# Nanobody replacements against a PqqD family protein

The target is a PqqD family protein from Archangiaceae: MSFRAESIPRRREGSDGQRFGADFVVMEPEGRMLRGLNDTAARIWELSDGKRTARDIAGVVALEYGVDVERVLGDSLRLLEQLAGHGLLDAVEVLR

The starting nanobody and first template, numbered sequentially: QVQLVETGGGLVQAGGSLRLSCAASGNIFSFILMGWYRQAPGKQRELVAAILRRGSTIYADSVQGRFTISRDNAKNAVYLQMNSLTPEDTAVYFCNAQAEYEEFPYEDIDYWGQGTQVTVSS

Structure prediction before any mutation:
Amino acid sequence: MSFRAESIPRRREGSDGQRFGADFVVMEPEGRMLRGLNDTAARIWELSDGKRTARDIAGVVALEYGVDVERVLGDSLRLLEQLAGHGLLDAVEVLR
Amino acid sequence: QVQLVETGGGLVQAGGSLRLSCAASGNIFSFILMGWYRQAPGKQRELVAAILRRGSTIYADSVQGRFTISRDNAKNAVYLQMNSLTPEDTAVYFCNAQAEYEEFPYEDIDYWGQGTQVTVSS
């Protein structure tokens, strides 16, 4: 699945994220695999609420972490593709 | 480039114990998570236990209190101590490691071992 700045990522129903001390994990919806996320990845996954575009998410993360927004957008798109490949989120279908 | 090698499987009577080992070789990366999954004949692979980068542990409900996952960073190894085994624990056990290649951009890769058979007889 390919994501663009205008894509609206949404955590898949049944995926569940939990923090364990300083670590963050997400359980796939079928409960077959855990996926560990670093701090930035966890934040992007949490912000993938089906209401924010990838650009909006990158803006929030860039502000929170004090990082260049265009760099964060590129990194966010790559991460979203990986998370979708693991079945943890998808993109809301946008009708034109 | 990273290889995971499982050892310690075998045949054991119910009530017995086994200790599985998984050693990582090759270019060593920062692992976000290492863990064990198992697959019994005709069933889907399921989580058994995981240990996270910062030391937190997670167990499947079916093994809680009987199995213990631990890690030896000096040896790049993870262990699964399995006590009070029952025939329902019979499966091939797979070691998994999630390696983080880049923090920015974030990139990870899963590595899997070949699996080791655990057979628990009545």

All structures and binding effects here are computed rather than measured, and may be mistaken.

1. What does Ala50Ile do in the binder's CDR2? It is predicted to be neutral, so the template stays. Alanine only grazes the target's Leu34, whereas isoleucine rests against it. The binder's Leu33 loses its contact with that same leucine, so one hydrophobic contact may simply substitute for another.

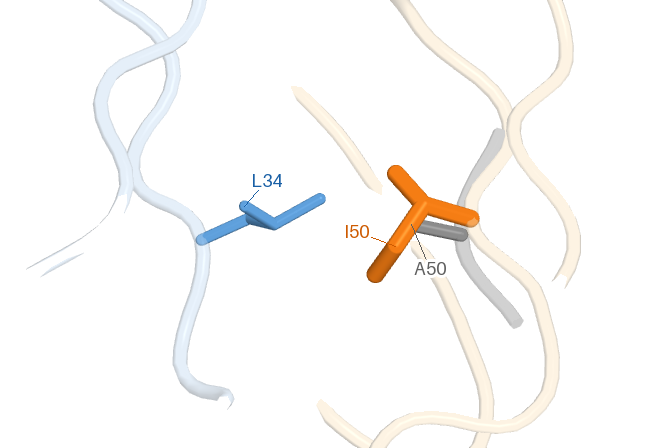
Ala50Ile with the target's Leu34, showing the old side chain in gray, the new one in orange and the target in blue. The close-ups each come from a single predicted structure, whose polar contacts are dashed; a bond that most other predictions lack is treated as absent in the text.

2. How does Asn96Asp, in CDR3, fare? Predicted affinity is about the same, and the variant is set aside. Asparagine brushes the target's Met33, while aspartate finds no lasting partner. Contacts appear elsewhere with the target's Arg32, Leu37 and Val67, but bring no evident benefit.

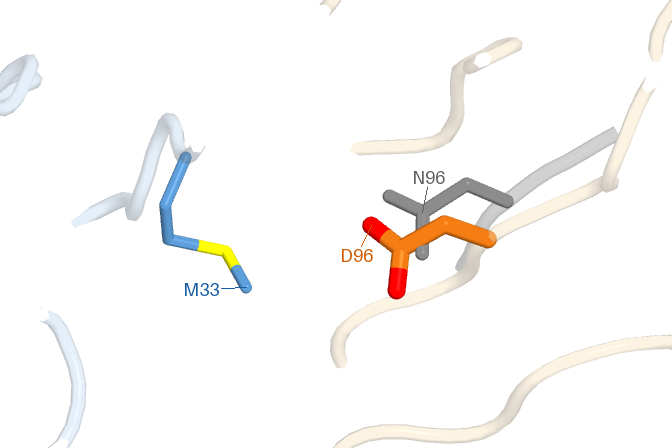
Asn96Asp with the target's Met33.

3. What follows from Asp108Leu in CDR3? The variant outperforms in silico and becomes the template. Aspartate forms a salt bridge with the target's Arg35. Leucine instead lies against the target's helical Leu79, Gln82 and Leu83, and its backbone hydrogen-bonds to Gln82. Covering this largely nonpolar patch probably repays the lost charge pair. Elsewhere, the binder's Arg53 gains a salt bridge to the target's Asp23, while its Arg54 and Glu100 lose hydrogen bonds.

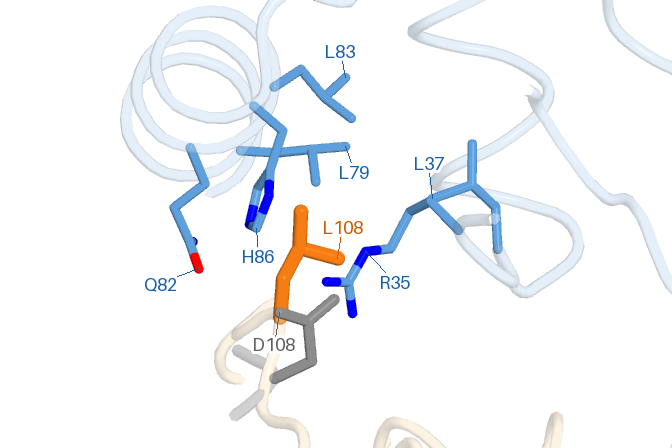
Asp108Leu with the target's Arg35, Leu79, Gln82 and Leu83.

4. Does Arg53Tyr in CDR2 change anything? It is predicted to be neutral and is not kept. The salt bridge to the target's Asp23 dwindles to a glancing touch, while contacts form elsewhere with the target's Val25 and Leu79. Either these compensate, or the bridge contributes little.

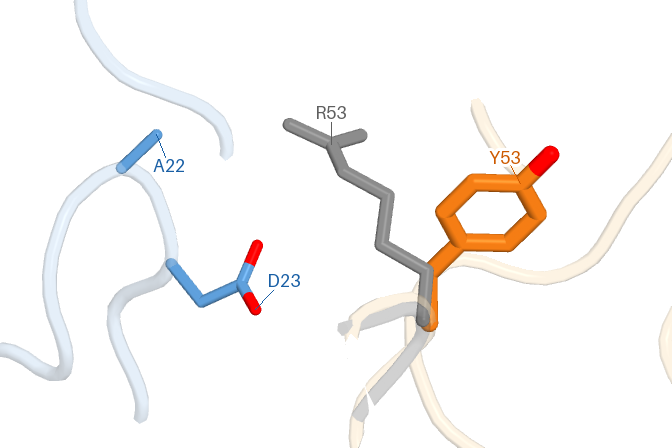
Arg53Tyr with the target's Ala22 and Asp23.

5. What is the effect of Tyr106Arg in CDR3? The variant is level with the template in silico, and tyrosine stays. Tyrosine skims the target's Asn38, Thr40, Leu79 and Gln82. Arginine forms a salt bridge with the target's Asp75 and a backbone hydrogen bond to Gln82, but sits near the target's positive Arg78. That repulsion, and the binder's Leu108 parting from the target's Leu83, may cancel the gains.

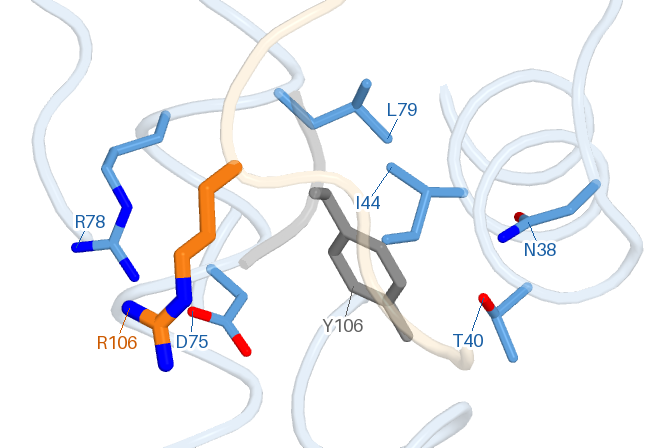
Tyr106Arg with the target's Asn38, Thr40, Asp75, Arg78 and Leu79.

6. How does Ile109Asn in CDR3 compare? Predicted affinity hardly moves, and the template stands. Neither residue holds a steady contact with the target, which probably explains the tolerance. The binder's Tyr106 and Leu108 pick up the target's Leu79 and His86, respectively, to no clear advantage.

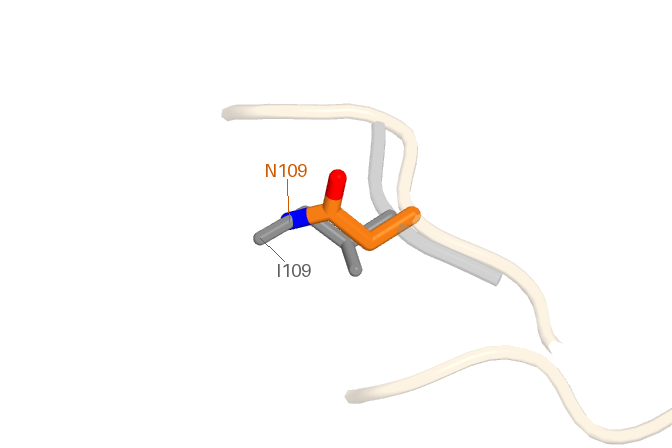
The Ile109Asn replacement in close-up.

7. What happens with Ala50Tyr in CDR2? It is expected to hurt and is rejected. Tyrosine presses on the target's Leu34, which alanine scarcely reaches, and the binder's Tyr37 gains a hydrogen bond to the backbone of the target's Arg32. These contacts do not explain the decline. Since isoleucine is tolerated on the earlier template, the larger ring or its hydroxyl may be hard to accommodate.

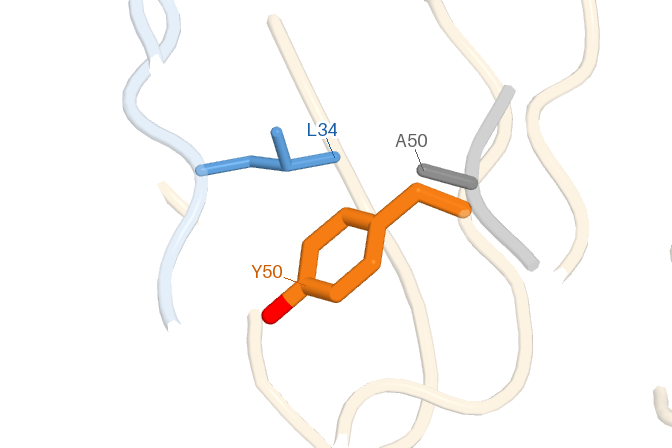
Ala50Tyr with the target's Leu34.

8. What does Ser56Tyr do in CDR2? It is predicted to be neutral, so serine remains. Both residues lie against the target's Phe20. Aromatic rings can pair favorably, but here the larger side chain finds no additional partner.

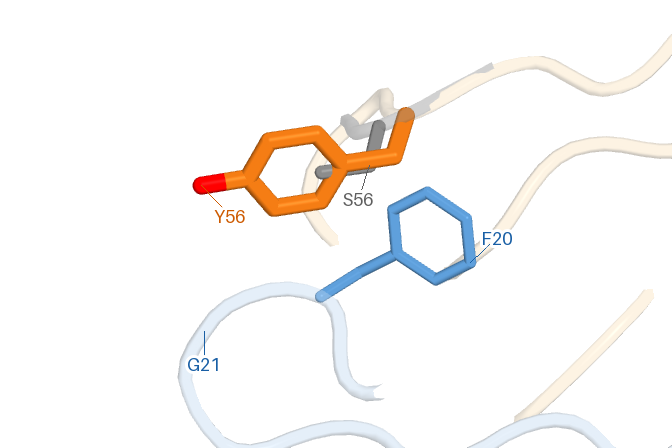
Ser56Tyr with the target's Phe20 and Gly21.

9. How does Leu52Phe in CDR2 turn out? It is expected neither to help nor to hurt, and is dropped. Leucine already meets the target's Phe20, Asp23 and Val25, and phenylalanine extends this to Phe24. The binder's Arg53 loses its salt bridge to Asp23. Either hydrophobic side chain seems adequate for this strand surface.

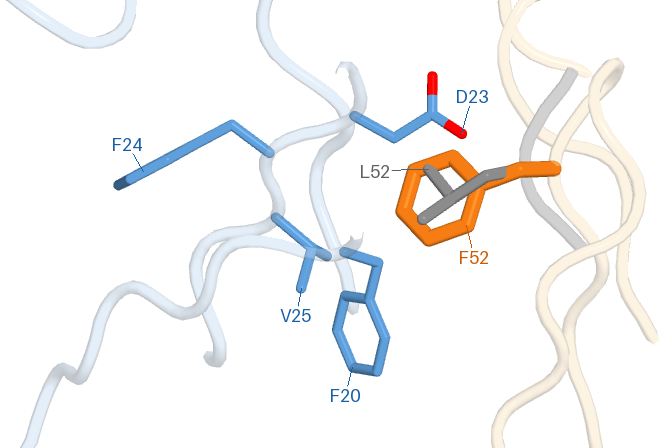
Leu52Phe with the target's Phe20, Asp23, Phe24 and Val25.

10. What comes of Leu108Ile in CDR3? Predicted affinity decreases, and leucine is retained. Isoleucine keeps the backbone hydrogen bond to the target's Gln82, but leans on the target's Leu37 instead of Leu79, Gln82 and Leu83. The isomers are similarly hydrophobic, so shape is the likely cause: branching next to the backbone may keep isoleucine from fitting against the helix.

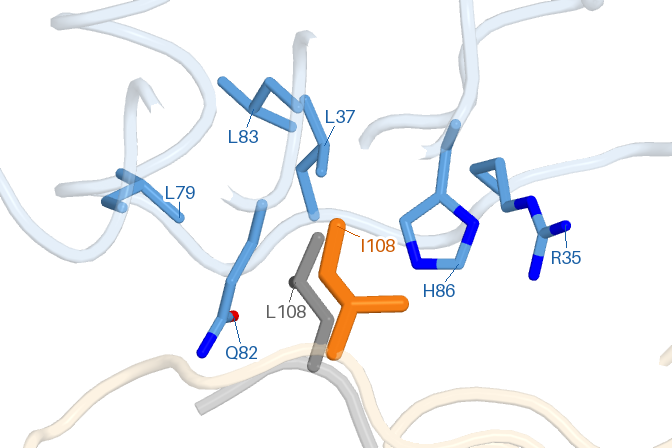
Leu108Ile with the target's Leu37, Leu79, Gln82 and Leu83.

11. How does Gln98Leu in CDR3 fare? It is predicted to be strongly deleterious and is discarded. Glutamine lies along the target's Arg35 and hydrogen-bonds to the backbone of Leu34 and Gly36 on either side. Leucine touches Arg35 and Gly36 but has no amide to make those bonds, probably leaving polar groups on the strand unsatisfied. The binder's Ile32 also loses contact with the target's Leu37, and its Leu108 no longer nestles against the target's Gln82 and Leu83.

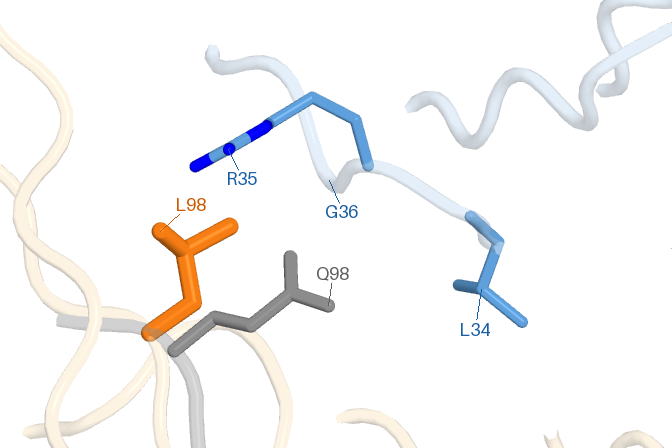
Gln98Leu with the target's Leu34, Arg35 and Gly36.

12. Does Ser56Phe in CDR2 make a difference? It roughly matches the template in silico and is not adopted. Like serine and tyrosine, phenylalanine contacts the target's Phe20, suggesting that size matters little here. New CDR3 contacts with the target's Asn38, Thr40 and Ile44 bring no net gain.

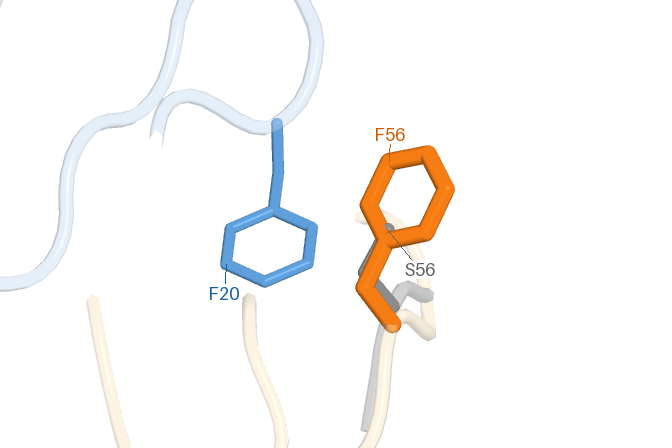
Ser56Phe with the target's Phe20.

13. What is the effect of Pro105Ala in CDR3? Predicted affinity increases greatly, and this variant becomes the template. Proline only brushes the target's Arg78 and alanine has no steady partner, so their own contacts cannot explain the gain. However, the binder's Tyr101 and Glu102 gain hydrogen bonds with the target's Asn38, and its Leu33 reaches the target's Val25. Proline restricts the backbone, and removing it may let the loop settle more favorably.

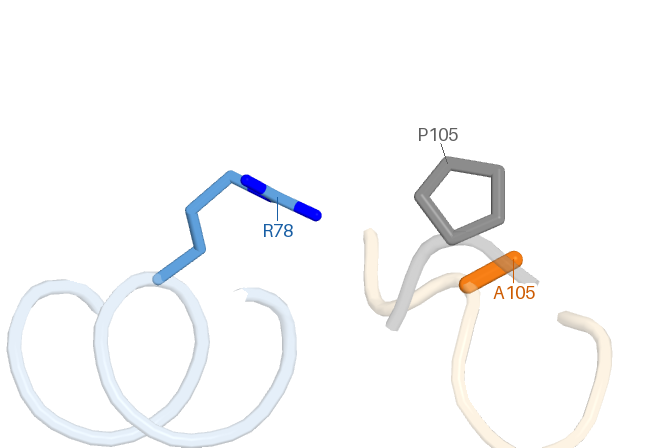
Pro105Ala with the target's Arg78.

14. What happens with Phe104Asn in CDR3? The variant underperforms in silico by a wide margin, so phenylalanine stays. Its ring sits among the target's Thr40, Val61, Tyr65, Val67 and Val72, a mostly hydrophobic pocket, while the smaller, polar asparagine makes no lasting contact. The binder's Tyr101 also loses a backbone hydrogen bond to the target's Asn38, and its Leu33 leaves the target's Val25 and Arg35. The ring probably anchors the loop.

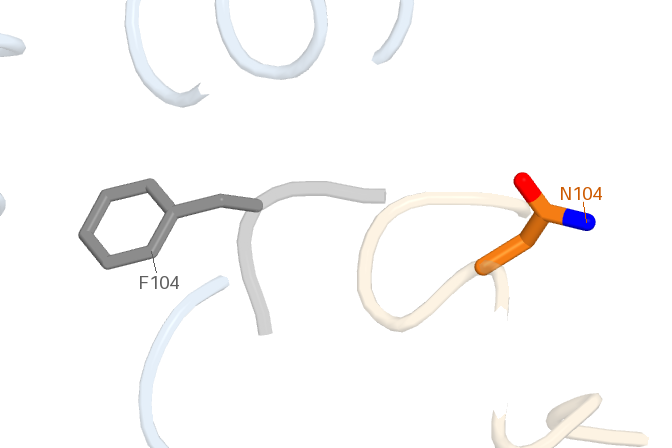
Phe104Asn, with the old binder laid onto the new pose.

15. How does Asp110Glu in CDR3 compare? It is predicted to be neutral, and the template is unchanged. Both carboxylates form a salt bridge with the target's Arg35, whose flexible side chain can plausibly adjust to either length. Elsewhere, the binder's Arg53 takes over from Arg54 in resting against the target's Asp23.

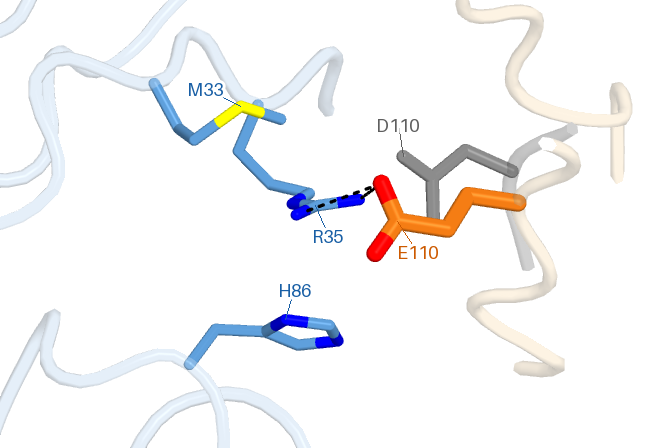
Asp110Glu with the target's Met33, Arg35 and His86.

16. What does Leu108Thr do in CDR3? It is expected to hurt severely and is rejected. In this template, leucine covers the target's Leu79, Gln82 and His86, whereas threonine keeps only the backbone hydrogen bond to Gln82. The binder's Leu33 loses the target's Arg35 and Gly36, and its Tyr101 loses a backbone hydrogen bond to the target's Asn38. Threonine branches like isoleucine but is smaller and polar, so it probably lacks both the shape and the nonpolar surface for this patch.

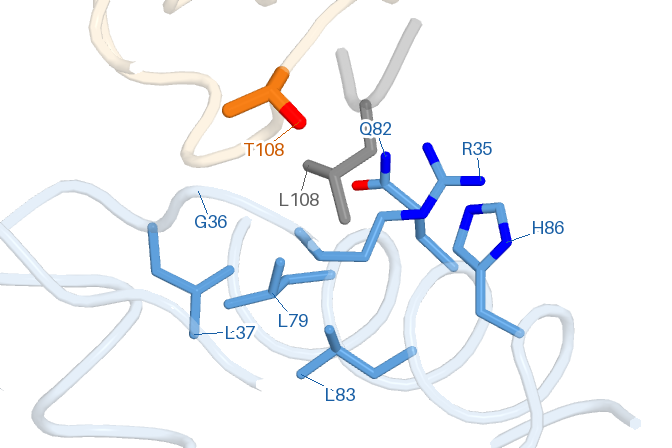
Leu108Thr with the target's Arg35, Gly36, Leu79, Gln82 and His86.

The best design carries Pro105Ala and Asp108Leu, far outperforms the start in silico, and has a confidently predicted interface: QVQLVETGGGLVQAGGSLRLSCAASGNIFSFILMGWYRQAPGKQRELVAAILRRGSTIYADSVQGRFTISRDNAKNAVYLQMNSLTPEDTAVYFCNAQAEYEEFAYELIDYWGQGTQVTVSS

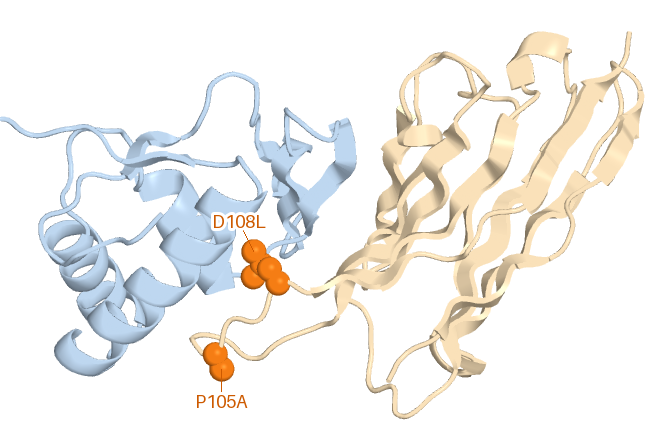
The final complex, with the target in pale blue, the binder in pale orange, and the binder's Ala105 and Leu108 side chains as orange spheres.

The predictions favor a binder whose CDR3 combines hydrophobic anchors with polar bonds to the target's backbone. Position 104 suits a large nonpolar side chain such as phenylalanine, in the pocket around the target's Val61 and Tyr65. Position 108 suits leucine, against the helix bearing the target's Leu79 and Gln82. Position 98 suits glutamine, bonded to the backbone of the target's Leu34 and Gly36. Alanine is preferred at 105, and either acidic residue at 110 pairs with the target's Arg35.

In the final model, the binder's Leu33, Leu52 and Ile58 cover the target's strands around Val25, its Tyr37 and Trp112 meet the target's Met33, and its residues 101 to 103 hydrogen-bond to the target's Asn38. Added aromatic rings at binder positions 52, 53 and 56 offer no predicted gain. The predictions argue against tyrosine at 50, leucine at 98, asparagine at 104, proline at 105, and aspartate, isoleucine or threonine at 108.